Minibinder design against arsenate reductase

The target was arsenate reductase.

Target sequence: MEIWINPACSKCRSAVSLLDAEGADYTVRRYLEDVPSPEEIRAVLDRLGLEPWDITRTQEAVAKELGLKEWPRDAGSRERWITALSEHPKLIQRPIITAEDGTAVVARSEEAVRDALGRGA

Starting binder: GPNVDFDDFEDPDDAVDYMVEYFYEEGRRRGLNYTYEQIDREIRRYMRRHRRASYNETFDEVFDRLFNQ

Structure prediction before any mutation:
Amino acid sequence: MEIWINPACSKCRSAVSLLDAEGADYTVRRYLEDVPSPEEIRAVLDRLGLEPWDITRTQEAVAKELGLKEWPRDAGSRERWITALSEHPKLIQRPIITAEDGTAVVARSEEAVRDALGRGA
Amino acid sequence: GPNVDFDDFEDPDDAVDYMVEYFYEEGRRRGLNYTYEQIDREIRRYMRRHRRASYNETFDEVFDRLFNQ
């Protein structure tokens, strides 16, 4: 089990606290410091079953600077969005948990964290 | 400033978390050792005591309390 966190994020801190309380074995990826490559972002999107715009934080100042709300959300634009997430990792929604079964979730609630823990048991 | 309007955030937790990150980085630039948890606690304490304050007002007031003692 791996969790991508930003420690400034309250939902990340809550997720880690719950994993610790449950005695889970997990590794931490501080994705703003250890920035995911486009390949790693493609892999996590596949494990999530989501598209890059589904995990993009459009409220970020950099999202407004790039005009992300105006970008097409289609197959032809997919790699452009993935590149933007790798170049501007603040755009990545968090936390992301990759469960033991190799699937992933955006774990922004206690229910989502507990769901991830139940996978691969 | 952070070049955002905190009152435009769709998720209130994301507005607070953005402030937490901004204040953490500002504290580091000033040689202060505030933790993310200390900053989060201070912001949320202010909001509980000032329920009519906007998020932009909360940003300004908590900034002053943390950095302009």

All structures here were computed rather than measured, so every effect on binding is a prediction.

Trial 1 made the binder mutations D13L and D40E. D13, in helix 1, had formed a salt bridge with target K11, and D40, in helix 2, with target R13. Against the starting design, the variant was at a large disadvantage in predicted binding. It could not be placed reliably on the target. Leucine cannot pair with a lysine and glutamate reaches farther than aspartate, so either change may have been responsible.

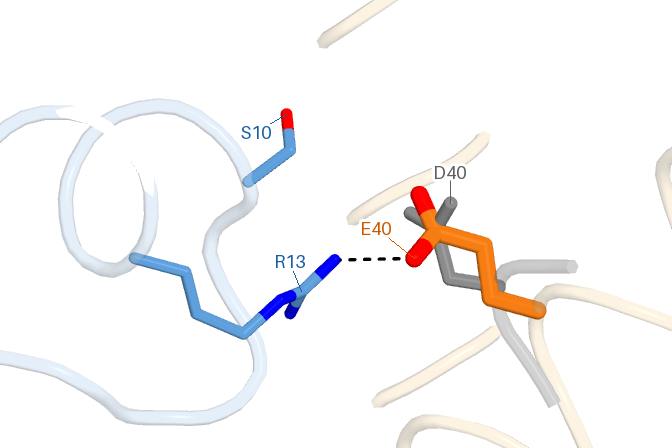
D40E beside target S10 and R13, with the old side chain gray, the new one orange and target residues blue. Each close-up shows one of several predicted models, with close polar atoms joined by dashes; the text goes by what most predictions agree on, which may be fewer bonds.

Trial 2 made Y55R in helix 3, where the tyrosine had no consistent contact with the target. In the model, this rendered the binder stickier, and the variant became the best design so far. R55 made no lasting contact either, while binder V4, D14 and Y18 lost touch with target A61, R94 and E60, respectively. The contacts did not explain the gain.

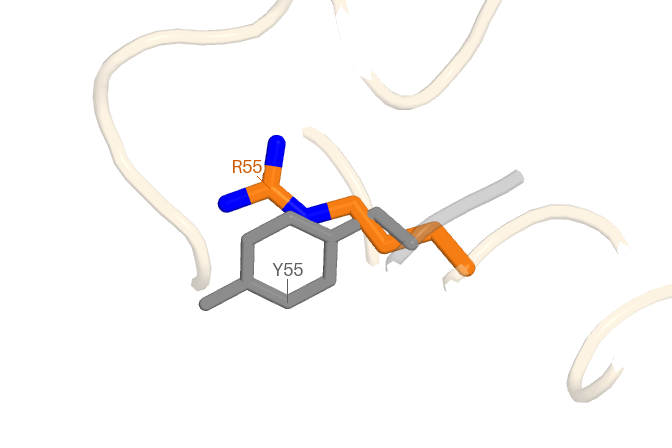
Y55R, with no target residue near enough to draw.

Trial 3 made F9W and D11S in the loop before helix 1. F9 had rested against target Q59, and D11 had formed salt bridges with target K11 and R108. The pair was predicted to compromise affinity severely. W9 still lay against Q59, but S11 held nothing on the target, suggesting that the missing charge mattered, although the bulkier ring may also have hurt.

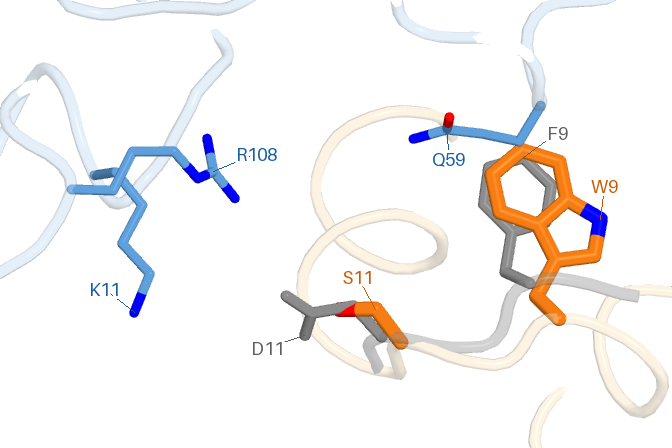
F9W and D11S with target K11, Q59 and R108.

Trial 4 combined D13N, D17M and D40W. D13 and D40 had paired with target K11 and R13, while D17 had sat against target C9 and S10, hydrogen bonding to the serine's backbone and side chain. The mutations rendered the binder far less potent in predicted binding. No dependable bound arrangement emerged, plausibly because so much acidic, hydrogen-bonding character was removed at once.

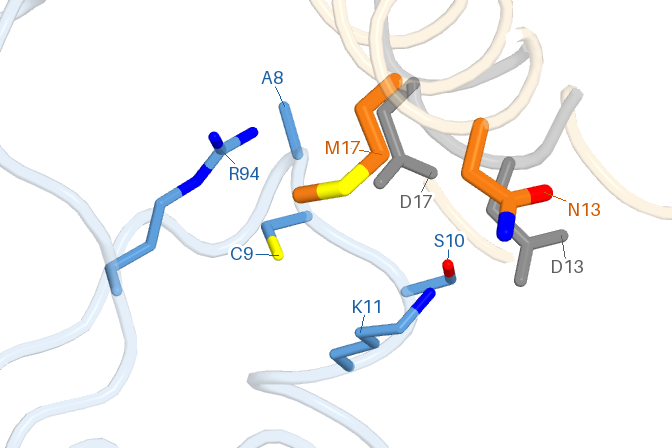
D17M and D13N overlaid on the earlier design's pose, with target A8, C9, S10, K11 and R94.

Trial 5 made F9E, replacing the ring that lay against target Q59. The predicted outcome was a loss of affinity. E9 formed a salt bridge with target K64 instead. Binder D14 gained target R94, and binder Y36 and E37 gained target R13, but binder D11 lost target K11. The new pairings apparently did not make up for the ring's packing.

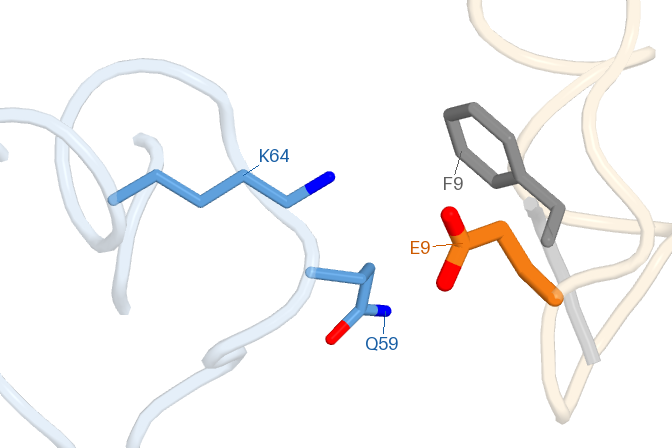
F9E with target Q59 and K64.

Trial 6 made D17E and Y36F. D17 had held target C9 and S10, and Y36, in helix 2, had covered target P7 and A8. In computed binding, the advantage went to the best design so far by a wide margin. F36 kept the same packing, whereas E17 gave up S10 and met target N6, A8, C9 and R94. Binder D14 and E21 also gained target R94 and N6, respectively. The longer acid probably fitted the serine poorly, though loss of the tyrosine hydroxyl was not tested separately.

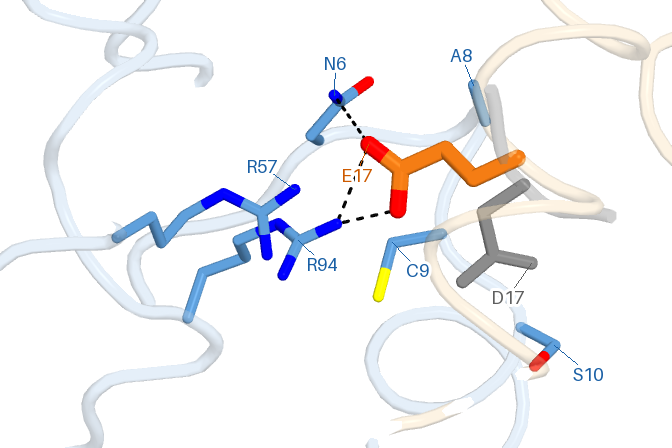
D17E with target N6, A8, C9, S10, R57 and R94.

Trial 7 made D13T and E21M in helix 1, where D13 had paired with target K11 and E21 had touched target A8. As modeled, the binder became much less sticky. Its position on the target was uncertain. Each mutation removed an acid facing a site rich in basic residues, which may have weakened the attraction.

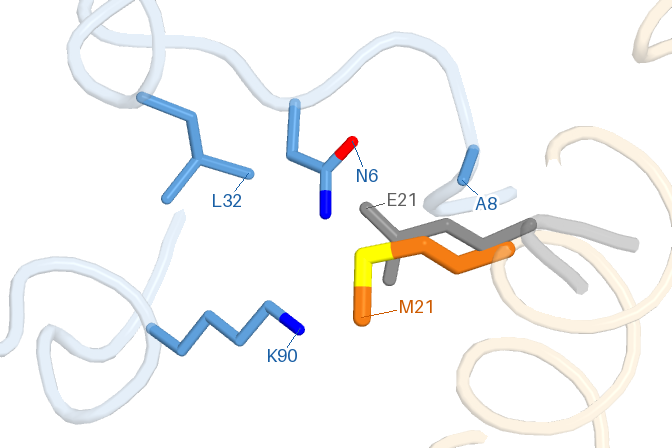
E21M with target N6, A8, L32 and K90.

Trial 8 combined D13Q, D17W and V20S. The old residues had engaged target K11, C9 and S10, and A8, in that order. The set was expected to compromise affinity heavily. The model found no convincing complex. Lost charge, a bulky ring beside target S10 and a polar group in place of valine were all possible causes.

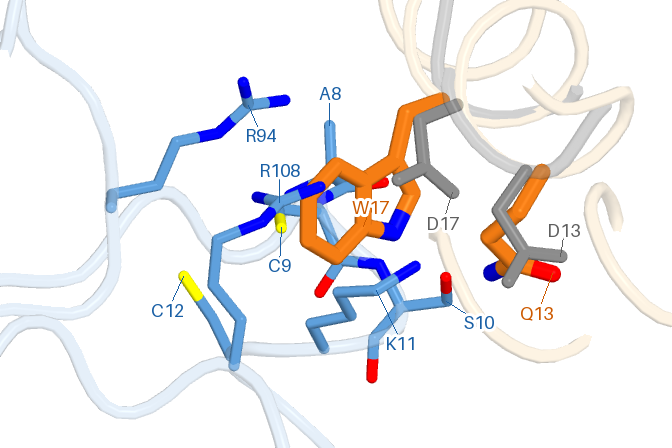
D17W and D13Q overlaid on the earlier design's pose, with target A8, C9, S10, K11, C12, R94 and R108.

Trial 9 made D13I and D14H. D13 had paired with target K11, and D14 had formed salt bridges with target R57 and R108 and a hydrogen bond to target Q59. The mutations left the binder far less potent in modeled binding. No trustworthy placement was found, likely because neither replacement offered a negative charge to this basic patch.

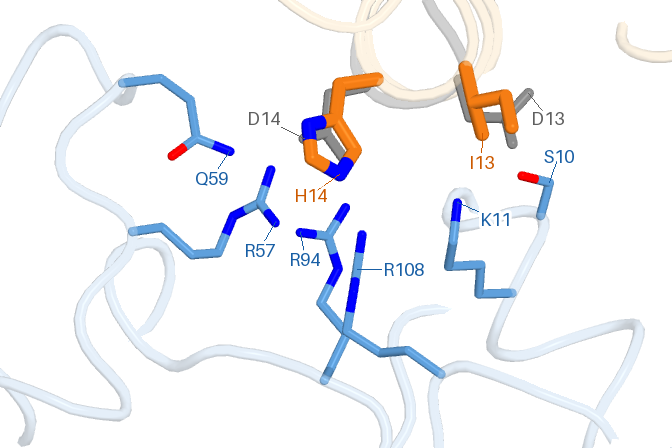
D14H and D13I overlaid on the earlier design's pose, with target S10, K11, R57, Q59, R94 and R108.

Trial 10 made P12E at the start of helix 1, where the proline had no regular target contact. A loss of affinity was predicted. E12 found no partner, binder D14 gained target R94, and binder D11 lost target K11. The rigid proline may have helped position the neighboring aspartates.

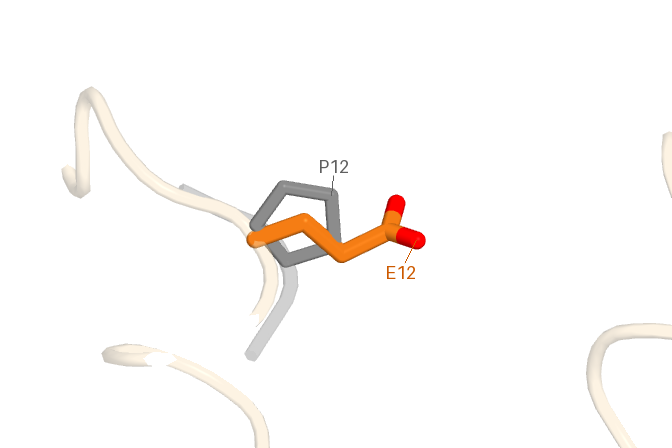
P12E, with no target residue close enough to show.

Trial 11 made E61Y and F63Y, at helix 3 positions without stable target contacts. Against the best design so far, predicted binding was about a tie, and the pair was not kept. Neither tyrosine engaged the target. Binder D14 traded target Q59 for R94, binder Y18 regained target E60, and binder D40 lost its packing against target R13, shifts that may have offset one another.

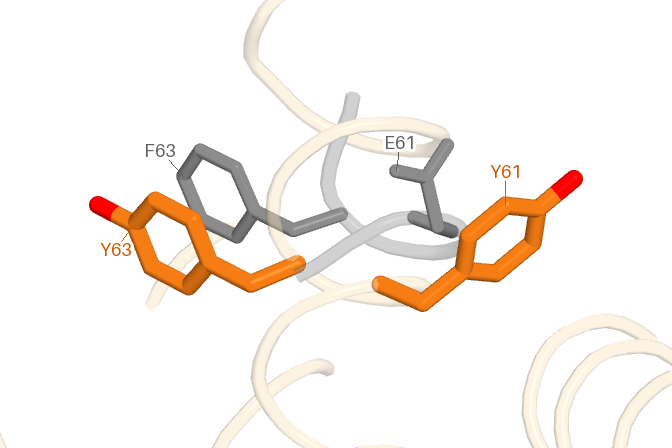
E61Y and F63Y, with no target residue within drawing range.

Trial 12 made D14E, lengthening the acid that met target R57, R108 and Q59. In the model, the binder was about as sticky as before, and D14 stayed. E14 kept those partners and added target R94, while binder D11 lost target K11. The arginine cluster seemed to accept an acid of either length.

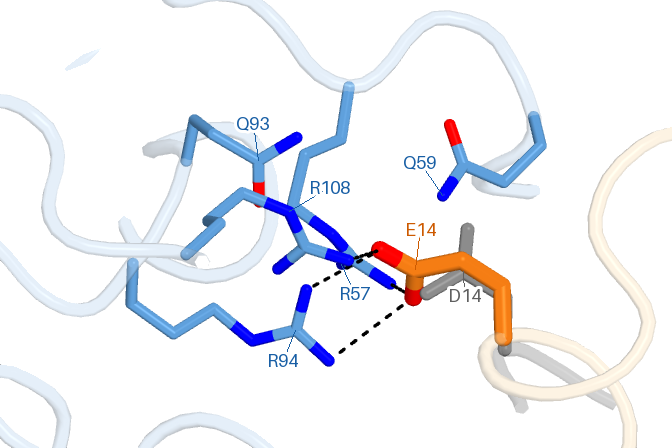
D14E with target R57, Q59, Q93, R94 and R108.

Trial 13 made R41A in helix 2 and R52S in the following loop. Neither arginine had touched the target consistently. The mutations boosted predicted affinity and were carried forward alongside Y55R. The new residues made no lasting contacts that would account for this. Less positive charge might suit a basic site, but the earlier predicted gain with Y55R argued against a simple charge rule.

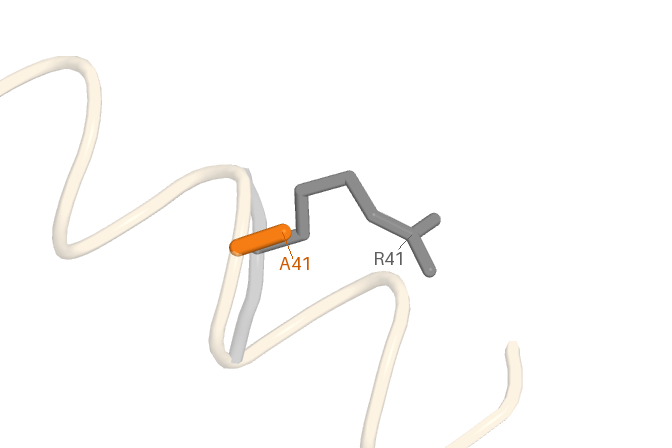
R41A, with no target residue near enough to draw.

Trial 14 made E61Y alone, at a helix 3 position still lacking a target partner. It rendered the binder less potent in predicted binding. Y61 did not engage the target, and binder Y18 again lay against target E60. The contacts gave no clear reason for the decline.

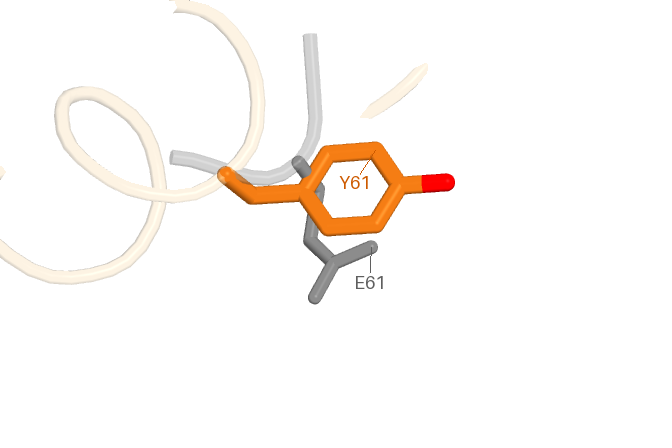
E61Y, with no target residue close enough to show.

Trial 15 combined P12E and Y18T in helix 1 with I43T in helix 2. None of the old residues had a persistent target contact in the best design so far. The predicted outcome was a large loss of affinity. The replacements found no partners either. Binder D11 lost target K11 and R108, although binder D13 gained packing against K11 and binder E37 paired with target R13. P12E had already been unfavorable alone, and I43T may have loosened the binder's core.

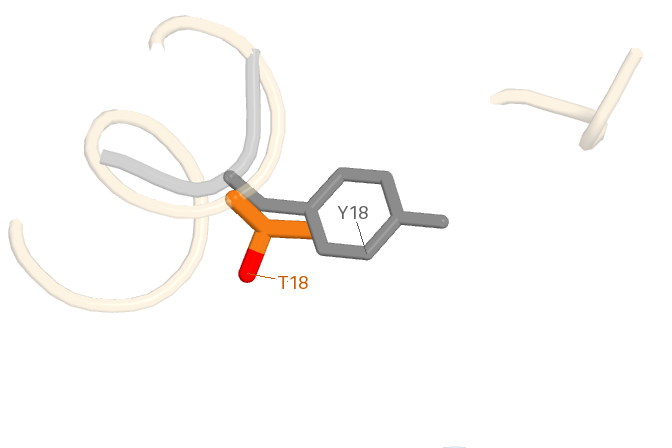
Y18T, with no target residue within drawing range.

Trial 16 combined Y18T and R28Q in helix 1 with R65Y in helix 3, again replacing residues without persistent target contacts. In predicted binding, the advantage went to the variant, which became the best design so far. T18 hydrogen bonded to target R57, while Q28 and Y65 had no regular partners. Binder V4 regained target A61, and binder E21 hydrogen bonded to target N6 but came near the like charge of target E60. Binder D8, D11 and D14 lost salt bridges to target K64, K11 and R108, respectively. The threonine's hydrogen bond may have helped, but it had been absent in trial 15, and no variant isolated any of these mutations.

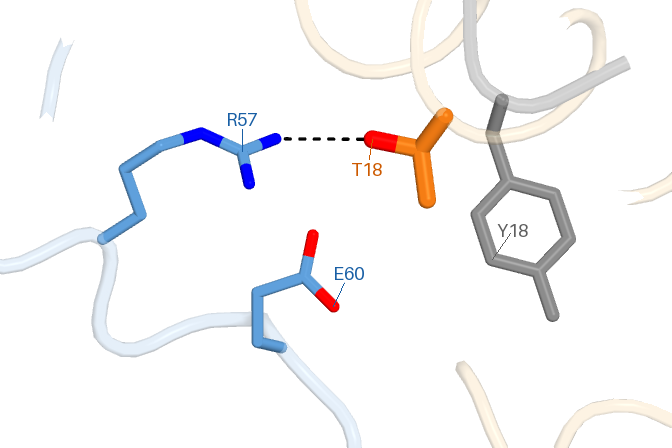
Y18T with target R57 and E60.

Trial 17 made F9T at the loop position resting against target Q59. As modeled, this made the binder far less sticky. T9 still touched Q59, and binder D14 gained a hydrogen bond to it, but binder V4 lost target A61. A small side chain probably supported the loop less well than phenylalanine.

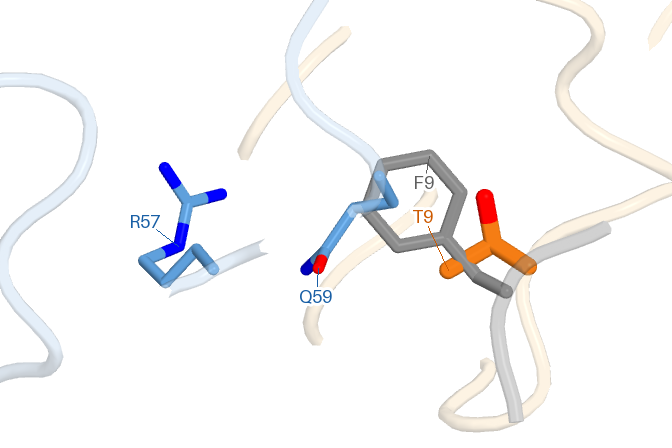
F9T with target R57 and Q59.

Trial 18 made E21N. The glutamate had hydrogen bonded to target N6, lain against target A8 and K90, and sat near target E60. The mutation was predicted to compromise affinity. N21 kept N6 and A8 and removed the like-charge encounter, but no longer reached K90. Length and charge near that lysine seemingly outweighed the repulsion.

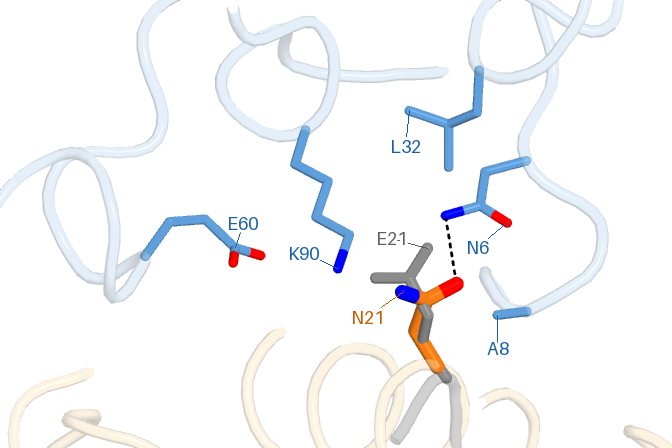
E21N with target N6, A8, L32, E60 and K90.

Trial 19 made D17E and V20L, where D17 had held target C9 and S10 and V20 had touched target A8. The pair rendered the binder much less potent in computed binding. The complex could not be modeled with confidence. Both side chains grew, possibly crowding helix 1 away from the target.

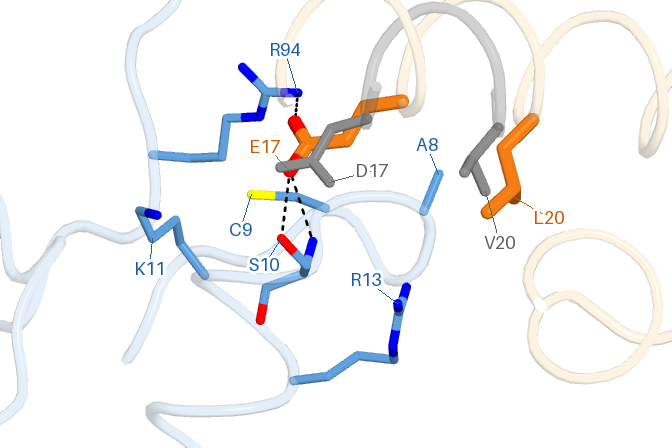
D17E and V20L with target A8, C9, S10, K11, R13 and R94.

The best design overall came from trial 16 and carried Y18T, R28Q, R41A, R52S, Y55R and R65Y. It was predicted to bind far better than the starting design, and its interface was modeled with confidence.

Final binder: GPNVDFDDFEDPDDAVDTMVEYFYEEGQRRGLNYTYEQIDAEIRRYMRRHRSASRNETFDEVFDYLFNQ

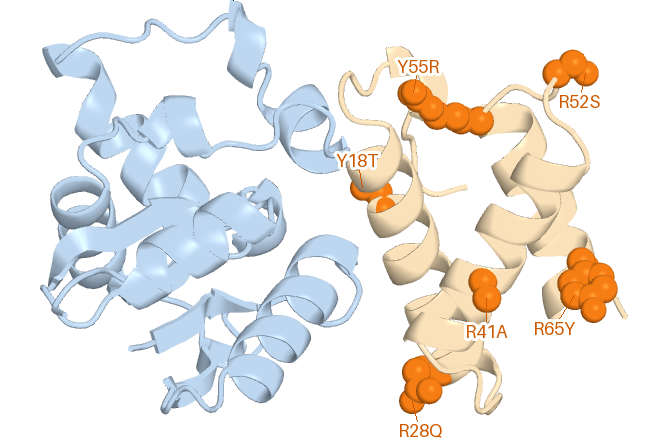
The final complex, with the target pale blue, the binder pale orange and side chains that differ from the start as orange spheres.

The predictions favored an acidic binder face matched to the target's basic residues: binder D11 with target R108, D13 with target K11, D14 with target R57 and R94, E25 with target K90, and D40 with target R13. Binder position 14 tolerated glutamate. Position 17 appeared to need the shorter aspartate to hydrogen bond with target S10, although it was only ever changed alongside other residues. At position 21, glutamate was preferred to asparagine beside target N6 and K90, and threonine at 18 offered a hydroxyl to target R57.

The favored packing came from binder F9 against target Q59, Y36 against target P7 and A8, and the compact V4 and V20 against target A61 and A8. The predictions argued against neutralizing the interface aspartates, enlarging positions 17 and 20 together, making position 9 small or acidic, and replacing P12 with glutamate. Every predicted gain left the interface acids in place and changed residues that had lacked a stable target contact, though other changes of that kind were neutral or harmful.